The target was the MTTase N-terminal domain of tRNA-2-methylthio-N(6)-dimethylallyladenosine synthase from Pelodictyon phaeoclathratiforme.

Target sequence: NTFYIHTFGCQMNQADSATITSLLQQAGYVAAESEDRAGIILLNTCAVRENAVDRIEHYLQHLQGLKKRDKRLIVGILGCIPQHQREEMFATSPAIDLLAGPDTYRTLPQLIEQARS

Starting minibinder, the initial reference: SAERLARALEALLRELGLSRRVREAIVNAFRAMKAGAEGAGFVLETVFNFIDEGEVTPRQARRIMRKLKRLDSAFNSLEGYFEGVIEHYENQ

Modelled complex:
């Protein structure tokens, strides 16, 4: 029930991260101080610039390594994700357990539980 | 205190010769992390964005990361990620 958010974007993504944090805390989740203490890692990618795409892929490779050490780790991508890109991301990034756009953040607890089952 | 740590970071950024705009952005990201509004990853991504803009070099980023690890243990788990990203910039 501990989560960690890795924010890739600028000040706009900061506001989203605070909203996501508040929503999860209201649902009983606890924010971790570092990624290595979290059972749930969420990447906030909304408004990500072109240059950050490579870093997202690199961070996913890093998280794949973490998942090998902790099979229960849940990894989610948050942000504005077109339907076709969603399908492609799942196909090319085995670390990803869930995807959520801004209009579905309120359902994150359900998405997390679905990923665990 | 969180502000004492933020000032120590700012001192390094001045020593590196970074512009006021760049120093303020990185220090504010660090403050947001200490306040619980962001994680350590946001601080690193802020630094990386400035590498993309040509405002920070990979060597400067390594000095910044070394300092960050001394200021907060949350950066320790990101060492492998940081090195992979920096190697990518160095091999372009």
């Amino acid at each position: 029930n501990t989560f960690y958010i890795h924010t890739f974007g600028c000040q706009m993504n900061q506001a989203d991260s605070a909203t996501i944090t508040s929503l999860l805390q209201q649902a009983g989740y606890v924010a971790a101080e570092s990624e290595d203490r979290a059972g749930i890692i969420l990447l906030n990618t909304c408004a990500v610039r072109e240059n950050a795409v490579d870093r997202i892929e690199h961070y996913l490779q890093h998280l794949q390594g973490l998942k090998k050490r902790d099979k229960r780790l849940i990894v989610g991508i948050l942000g504005c994700i077109p339907q076709h890109q969603r399908e492609e991301m799942f196909a090319t990034s085995p670390a990803i357990d869930l995807l959520a756009g801004p209009d579905t953040y309120r359902t994150l607890p359900q998405l997390i539980e679905q990923a665990r089952s | 205190s969180a502000e004492r740590l933020a000032r120590a970071l700012e001192a390094l950024l001045r020593e590196l010769g970074l512009s006021r705009r760049v120093r303020e952005a990185i220090v504010n990201a660090f403050r947001a992390m200490k306040a619980g509004a962001e994680g350590a990853g946001f601080v690193l991504e802020t630094v990386f964005n400035f590498i993309d803009e040509g405002e920070v070099t990979p060597r400067q980023a390594r000095r910044i990361m070394r300092k960050l690890k001394r200021l907060d243990s949350a950066f320790n788990s990101l060492e492998g990620y940081f090195e992979g990203v920096i190697e990518h910039y160095e091999n372009q």

All structures and binding effects described here came from computation rather than experiment.

The first mutant changed the binder from G to A at position 41 and Y to W at position 89, and computed binding went down sharply. In the reference, the backbone of G41 hydrogen-bonded to target Y4, and Y89 hydrogen-bonded to target R55. The mutant could not be placed reliably on the target. An added methyl may have crowded the backbone contact, or the tyrosine hydroxyl may have been missed.

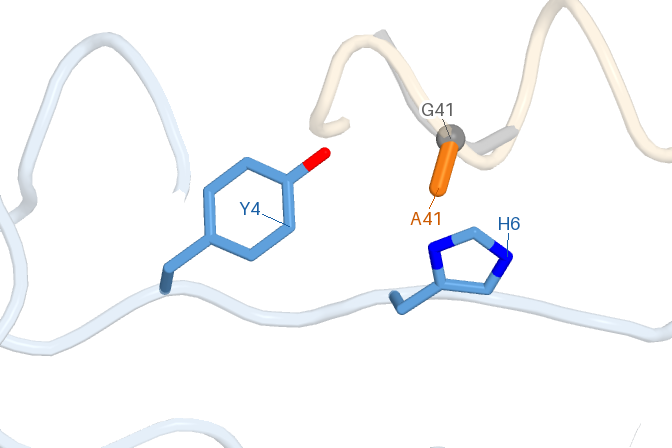
G to A at position 41, overlaid on the reference pose, with the old residue gray, the new one orange, and target Y4 and H6 blue. Here and below, any dashes link polar atoms that lie close in one sampled model; the text counts only contacts that most of the models share.

Combining E to D at position 38, S to K at position 77 and G to Y at position 84 had a strongly negative predicted effect. Binder E38 had hydrogen-bonded to target T7, S77 had rested against target E35 and D36, and G84 had grazed target H58. Lysine might seem suited to that acidic pair, but no dependable complex emerged to show what any of the new side chains did.

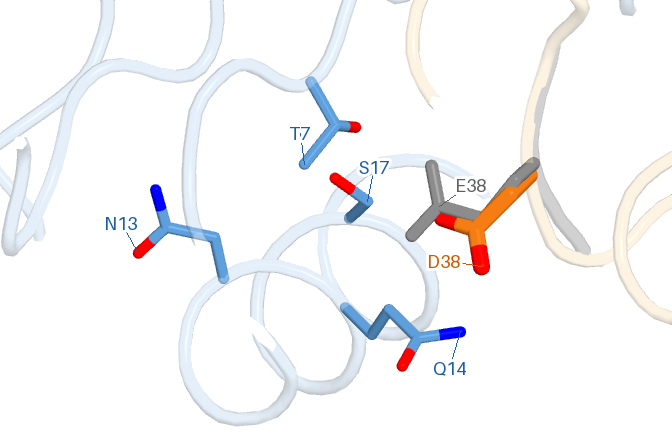
E to D at position 38, overlaid on the reference pose near target T7, Q14 and S17.

With E to Q at position 38 and A to S at position 74, computed binding stayed about level. Glutamine kept the hydrogen bond to target T7, suggesting that this bond needed no negative charge. The serine settled against target S34, and binder N49 gained a hydrogen bond to the backbone of target G9, perhaps offsetting the packing lost at position 38. The reference was retained.

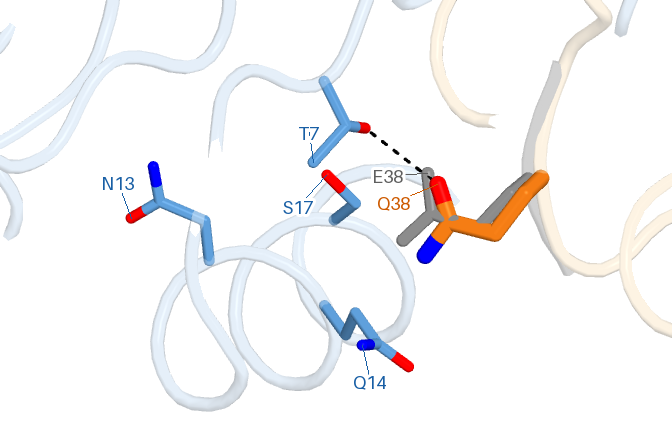
E to Q at position 38, with target T7, N13, Q14 and S17.

A mutant pairing A to S at position 74 with G to A at position 84 underperformed badly in silico. The original residues had only brushed the target, A74 at target E33 and S34, and G84 at target H58. The mutant's placement was uncertain, and such light contacts did not explain so large a loss.

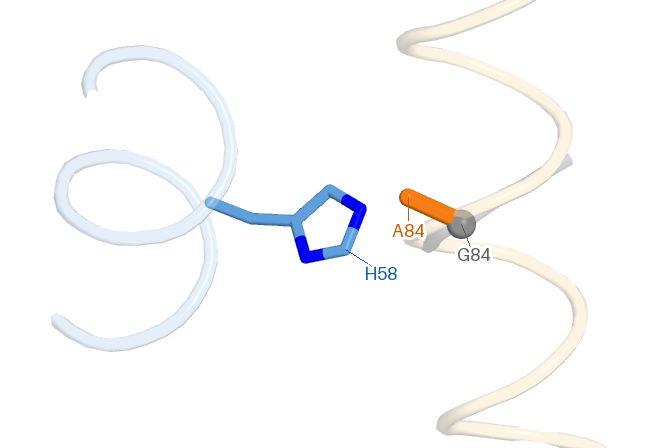
G to A at position 84, superimposed on the reference pose beside target H58.

Together, A to W at position 40, S to Y at position 77 and L to W at position 78 were expected to hurt greatly. Binder A40 had lain at the edge of target Y4, while S77 and L78 had both leaned on target E35. No convincing arrangement was found, possibly because the large aromatic rings needed more room than these sites offered.

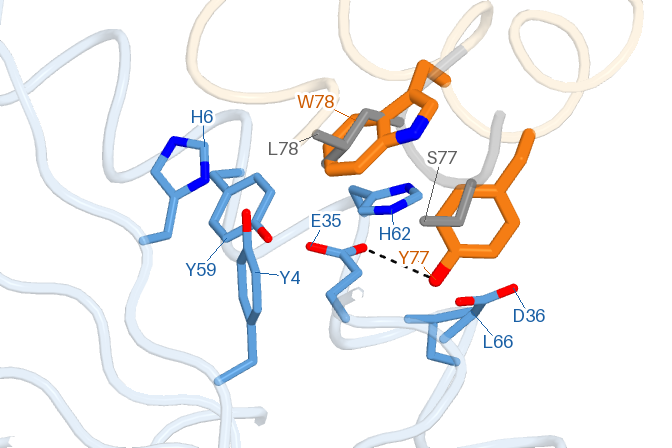
S to Y at position 77 and L to W at position 78, near target E35, D36, Y59 and H62.

Computed binding went down with E to K at position 38 and E to A at position 53. Lysine still lay against target Q14 but lost the hydrogen bond and packing with target T7. Alanine, lacking a carboxylate, gave up the salt bridge to target R49. The costs of the two mutations could not be separated.

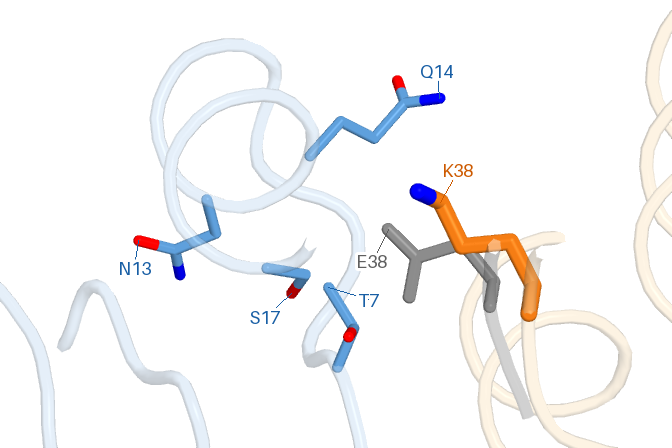
E to K at position 38, with target T7, N13, Q14 and S17.

For the single mutation L to R at position 78, the predicted effect was strongly negative. Leucine had packed against target E35, and although arginine could in principle pair with that glutamate, the mutant had no well-defined binding mode. The site apparently depended on leucine's nonpolar shape more than on an opposing charge.

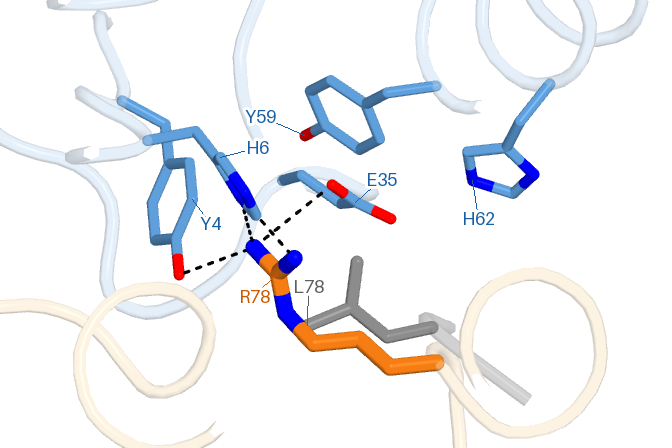
L to R at position 78, among target Y4, H6, E35, Y59 and H62.

For the single mutation G to T at position 39, the predicted effect was positive. The loop glycine had scarcely reached target Y4 and I5, whereas threonine packed against both and hydrogen-bonded to the I5 backbone. An exposed strand backbone offers partners for a small polar residue, and this attachment seemingly outweighed the packing lost between binder E38 and target T7. This mutant became the reference.

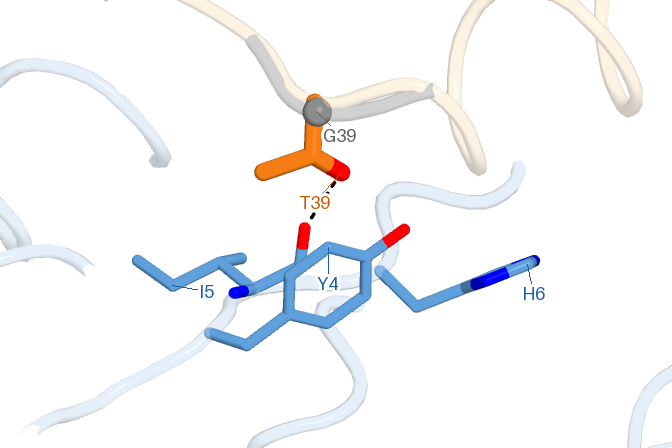
G to T at position 39, beside target Y4, I5 and H6.

Introducing D to S at position 52 and Y to H at position 81 sent computed binding far down. Binder D52 had formed a hydrogen bond with target N51 and a salt bridge with target R55, while Y81 had nestled among target H6, H58, Y59 and H62. Removing the charge, shrinking the ring or both could explain why no reliable complex was obtained.

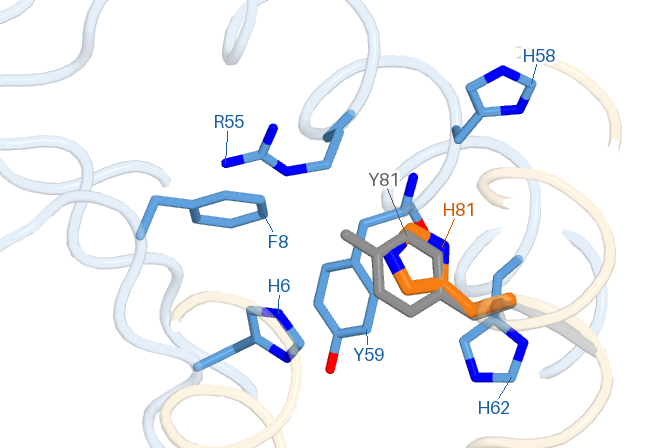
Y to H at position 81, overlaid on the reference pose among target H6, H58, Y59 and H62.

The mutant carrying A to G at position 37 and L to R at position 78 underperformed severely in silico. Binder A37 had made only glancing contact with target S17, and L78 had rested on target E35. The new complex was poorly defined. Arginine was the likelier cause, since it had produced a similar result alone.

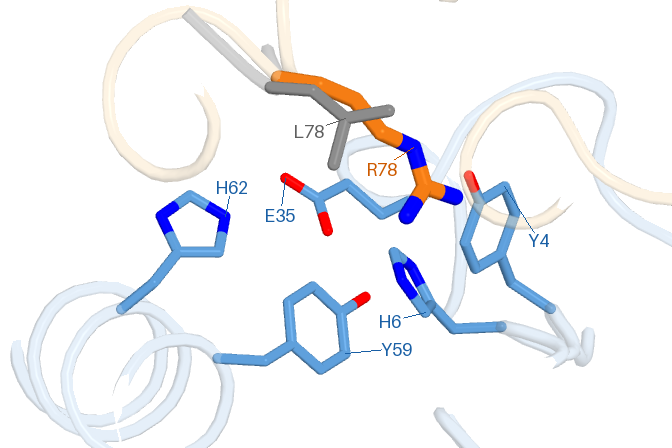
L to R at position 78, superimposed on the reference pose near target E35, Y59 and H62.

G to S at position 41, L to V at position 78 and Y to F at position 89 were jointly expected to hurt a great deal. Serine added bulk where the binder backbone met target Y4, valine shortened the side chain facing target E35, and phenylalanine lacked the hydroxyl for bonding to target R55. Any of these might have mattered, but the model was too uncertain to tell.

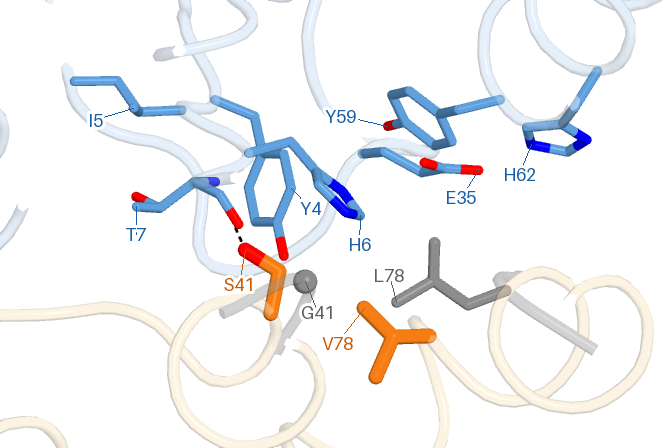
G to S at position 41 and L to V at position 78, near target Y4, H6 and E35.

With A to P at position 37 and E to M at position 38, computed binding went up. Where alanine had only skimmed target S17, proline packed against target A18 and T21. Methionine traded the hydrogen bond to target T7 for contact with target Q14, S17 and A18. Nonpolar side chains plausibly suited this helix face, and proline may also have stiffened the loop. Elsewhere, binder H88 gained a hydrogen bond to target D54, while binder E53 lost its salt bridge to target R49. Both mutations entered the reference.

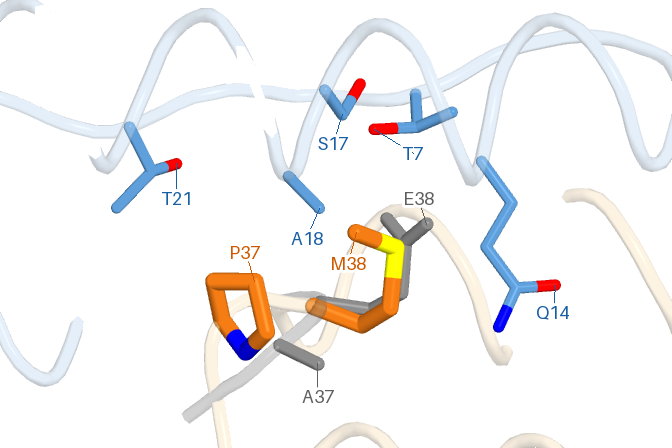
A to P at position 37 and E to M at position 38, with target Q14, S17, A18 and T21.

A large negative predicted effect followed A to L at position 40, L to H at position 78 and H to T at position 88. Binder A40 had lightly touched target Y4, L78 had lain against target E35, and H88 had hydrogen-bonded to target D54. No trustworthy placement remained. A polar ring may have replaced leucine poorly, and threonine may have been too short to reach the aspartate.

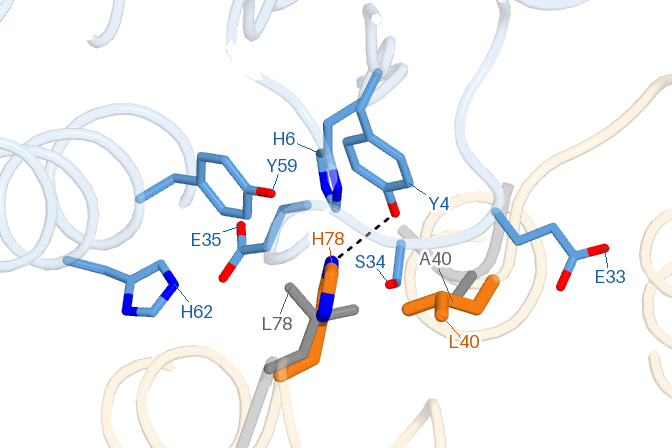
A to L at position 40 and L to H at position 78, near target Y4, E35 and Y59.

After E to M at position 45, F to W at position 48 and Y to S at position 81, computed binding went down steeply. Binder E45 had hydrogen-bonded to target H6 and formed a salt bridge with target R55, against which binder F48 also rested. Methionine could not supply that charge, and serine removed the ring at position 81. These losses probably contributed, although the mutant's own contacts were unresolved.

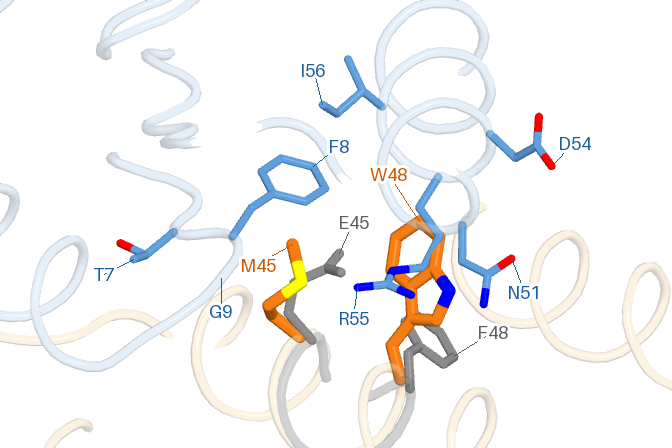
E to M at position 45 and F to W at position 48, overlaid on the reference pose near target F8 and R55.

The pairing of F to Y at position 48 and D to S at position 52 underperformed by a wide margin in silico. Both original residues had engaged target R55, one through its ring and the other through its charge. The mutant lacked a clear docking geometry, perhaps because the arginine lost an acidic partner or the added phenolic hydroxyl fitted poorly.

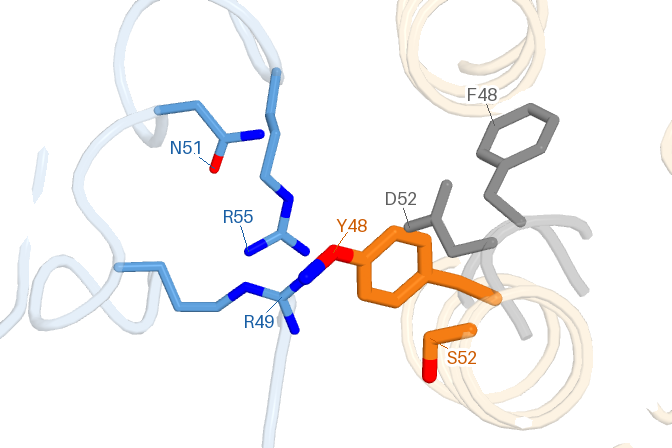
F to Y at position 48 and D to S at position 52, with target R49, N51 and R55.

A mutant with T to N at position 39, A to S at position 74 and G to A at position 84 outperformed the reference in silico and replaced it. Like threonine, asparagine packed against target Y4 and hydrogen-bonded to it and to the backbone of target I5. Binder S74 still lay against target S34, and A84 only grazed target H58, so the contacts did not explain the gain. The mutations at 74 and 84 had been strongly unfavorable together in the starting design, suggesting that their effect depended on the surrounding sequence.

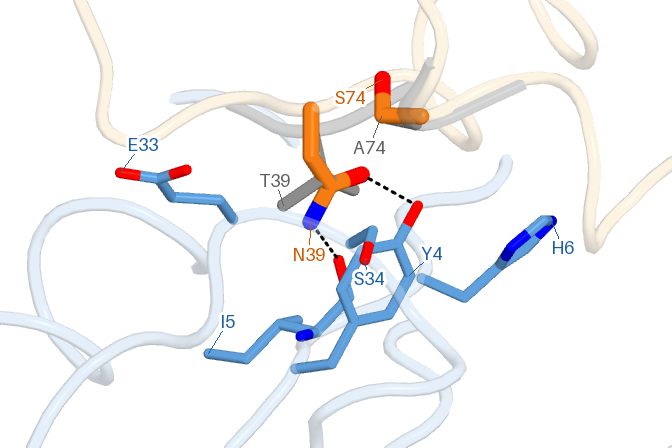
T to N at position 39 and A to S at position 74, with target Y4, I5, E33 and S34.

N to I at position 39, G to W at position 41 and S to Y at position 74 were expected to hurt severely. Isoleucine removed the polar side chain beside target Y4 and I5, tryptophan put a large ring where the binder backbone approached target Y4, and tyrosine added bulk at target S34. Crowding was a plausible reason why the binder could not be positioned with confidence.

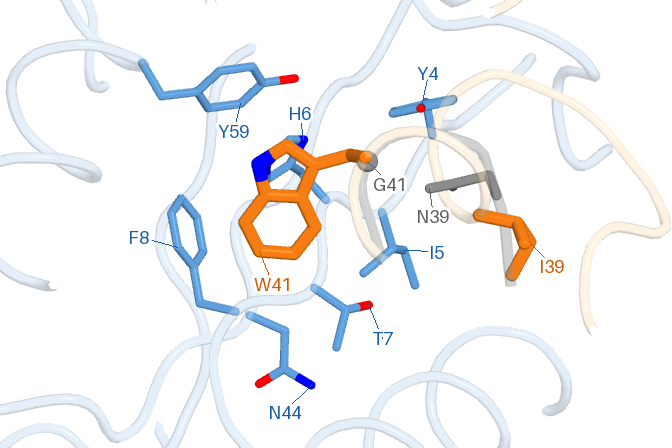
N to I at position 39 and G to W at position 41, superimposed on the reference pose near target Y4, I5 and H6.

With A to S at position 32, M to N at position 38 and Y to W at position 81, computed binding went far down. Binder S32 made no lasting contact, and N38 merely brushed target Q14, where methionine had packed against target Q14 and S17. Binder P37 also lost target A18 and T21, and binder F42 lost target T7. Tryptophan kept the tyrosine's partners, adding target F8 and a hydrogen bond to the backbone of target R55. The loss thus seemed centered on the loop, though the larger ring might have helped displace it.

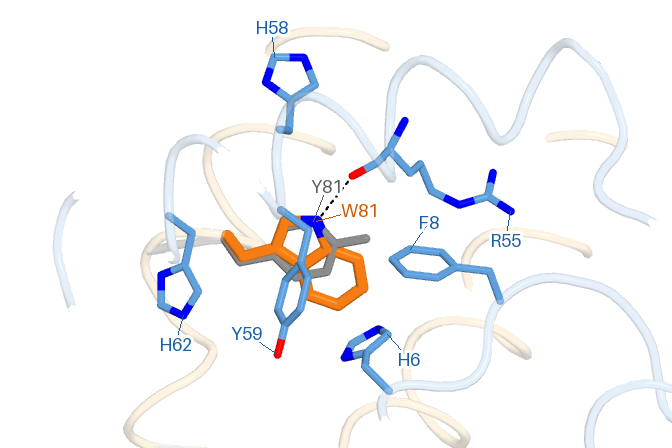
Y to W at position 81, among target H6, F8, R55, H58, Y59 and H62.

The best design overall carried A to P at position 37, E to M at position 38, G to N at position 39, A to S at position 74 and G to A at position 84. It far outperformed the start in silico, and its interface was predicted with confidence.

Final sequence: SAERLARALEALLRELGLSRRVREAIVNAFRAMKAGPMNAGFVLETVFNFIDEGEVTPRQARRIMRKLKRLDSSFNSLEGYFEAVIEHYENQ

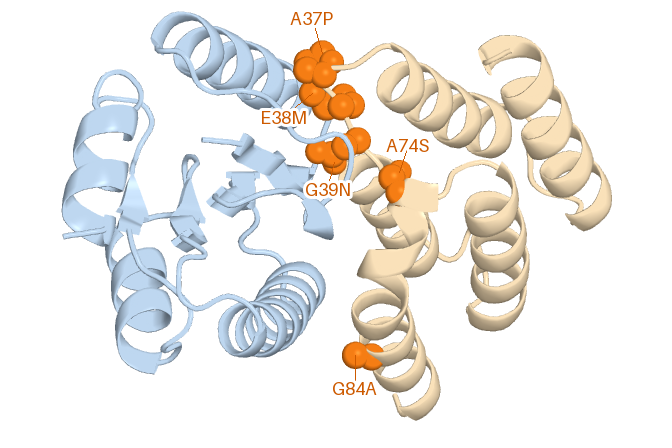
The whole final complex, with the target pale blue, the binder pale orange and the side chains that differ from the start as orange spheres.

The predictions favored a binder loop with nonpolar P37 and M38 against the target helix from Q14 to T21, followed by a small hydrogen-bonding residue, asparagine or threonine, at position 39 beside target Y4 and I5. Along the same target strand, the best design kept glycine at 41 for a close backbone approach, aromatic F42 against target T7 and acidic E45 bonded to target H6. It surrounded target R55 with the charges of binder E45 and D52, the hydrogen bonds of N49 and Y89, and the nonpolar surfaces of F48 and V85. Binder Y81 occupied the target's histidine- and tyrosine-lined patch, H88 bonded to target D54, and small S74 and S77, with L78, covered target S34 to D36. The salt bridge to target R49 appeared dispensable.

The predictions most directly disfavored arginine at binder position 78, and every other mutant that replaced this leucine also fared poorly. So did those that added a side chain at 41, removed an acid at 45 or 52, or altered the aromatic residues at 48, 81 or 89. Because those mutations came in combinations, they supported keeping these residues as a group without establishing the cost of changing each one.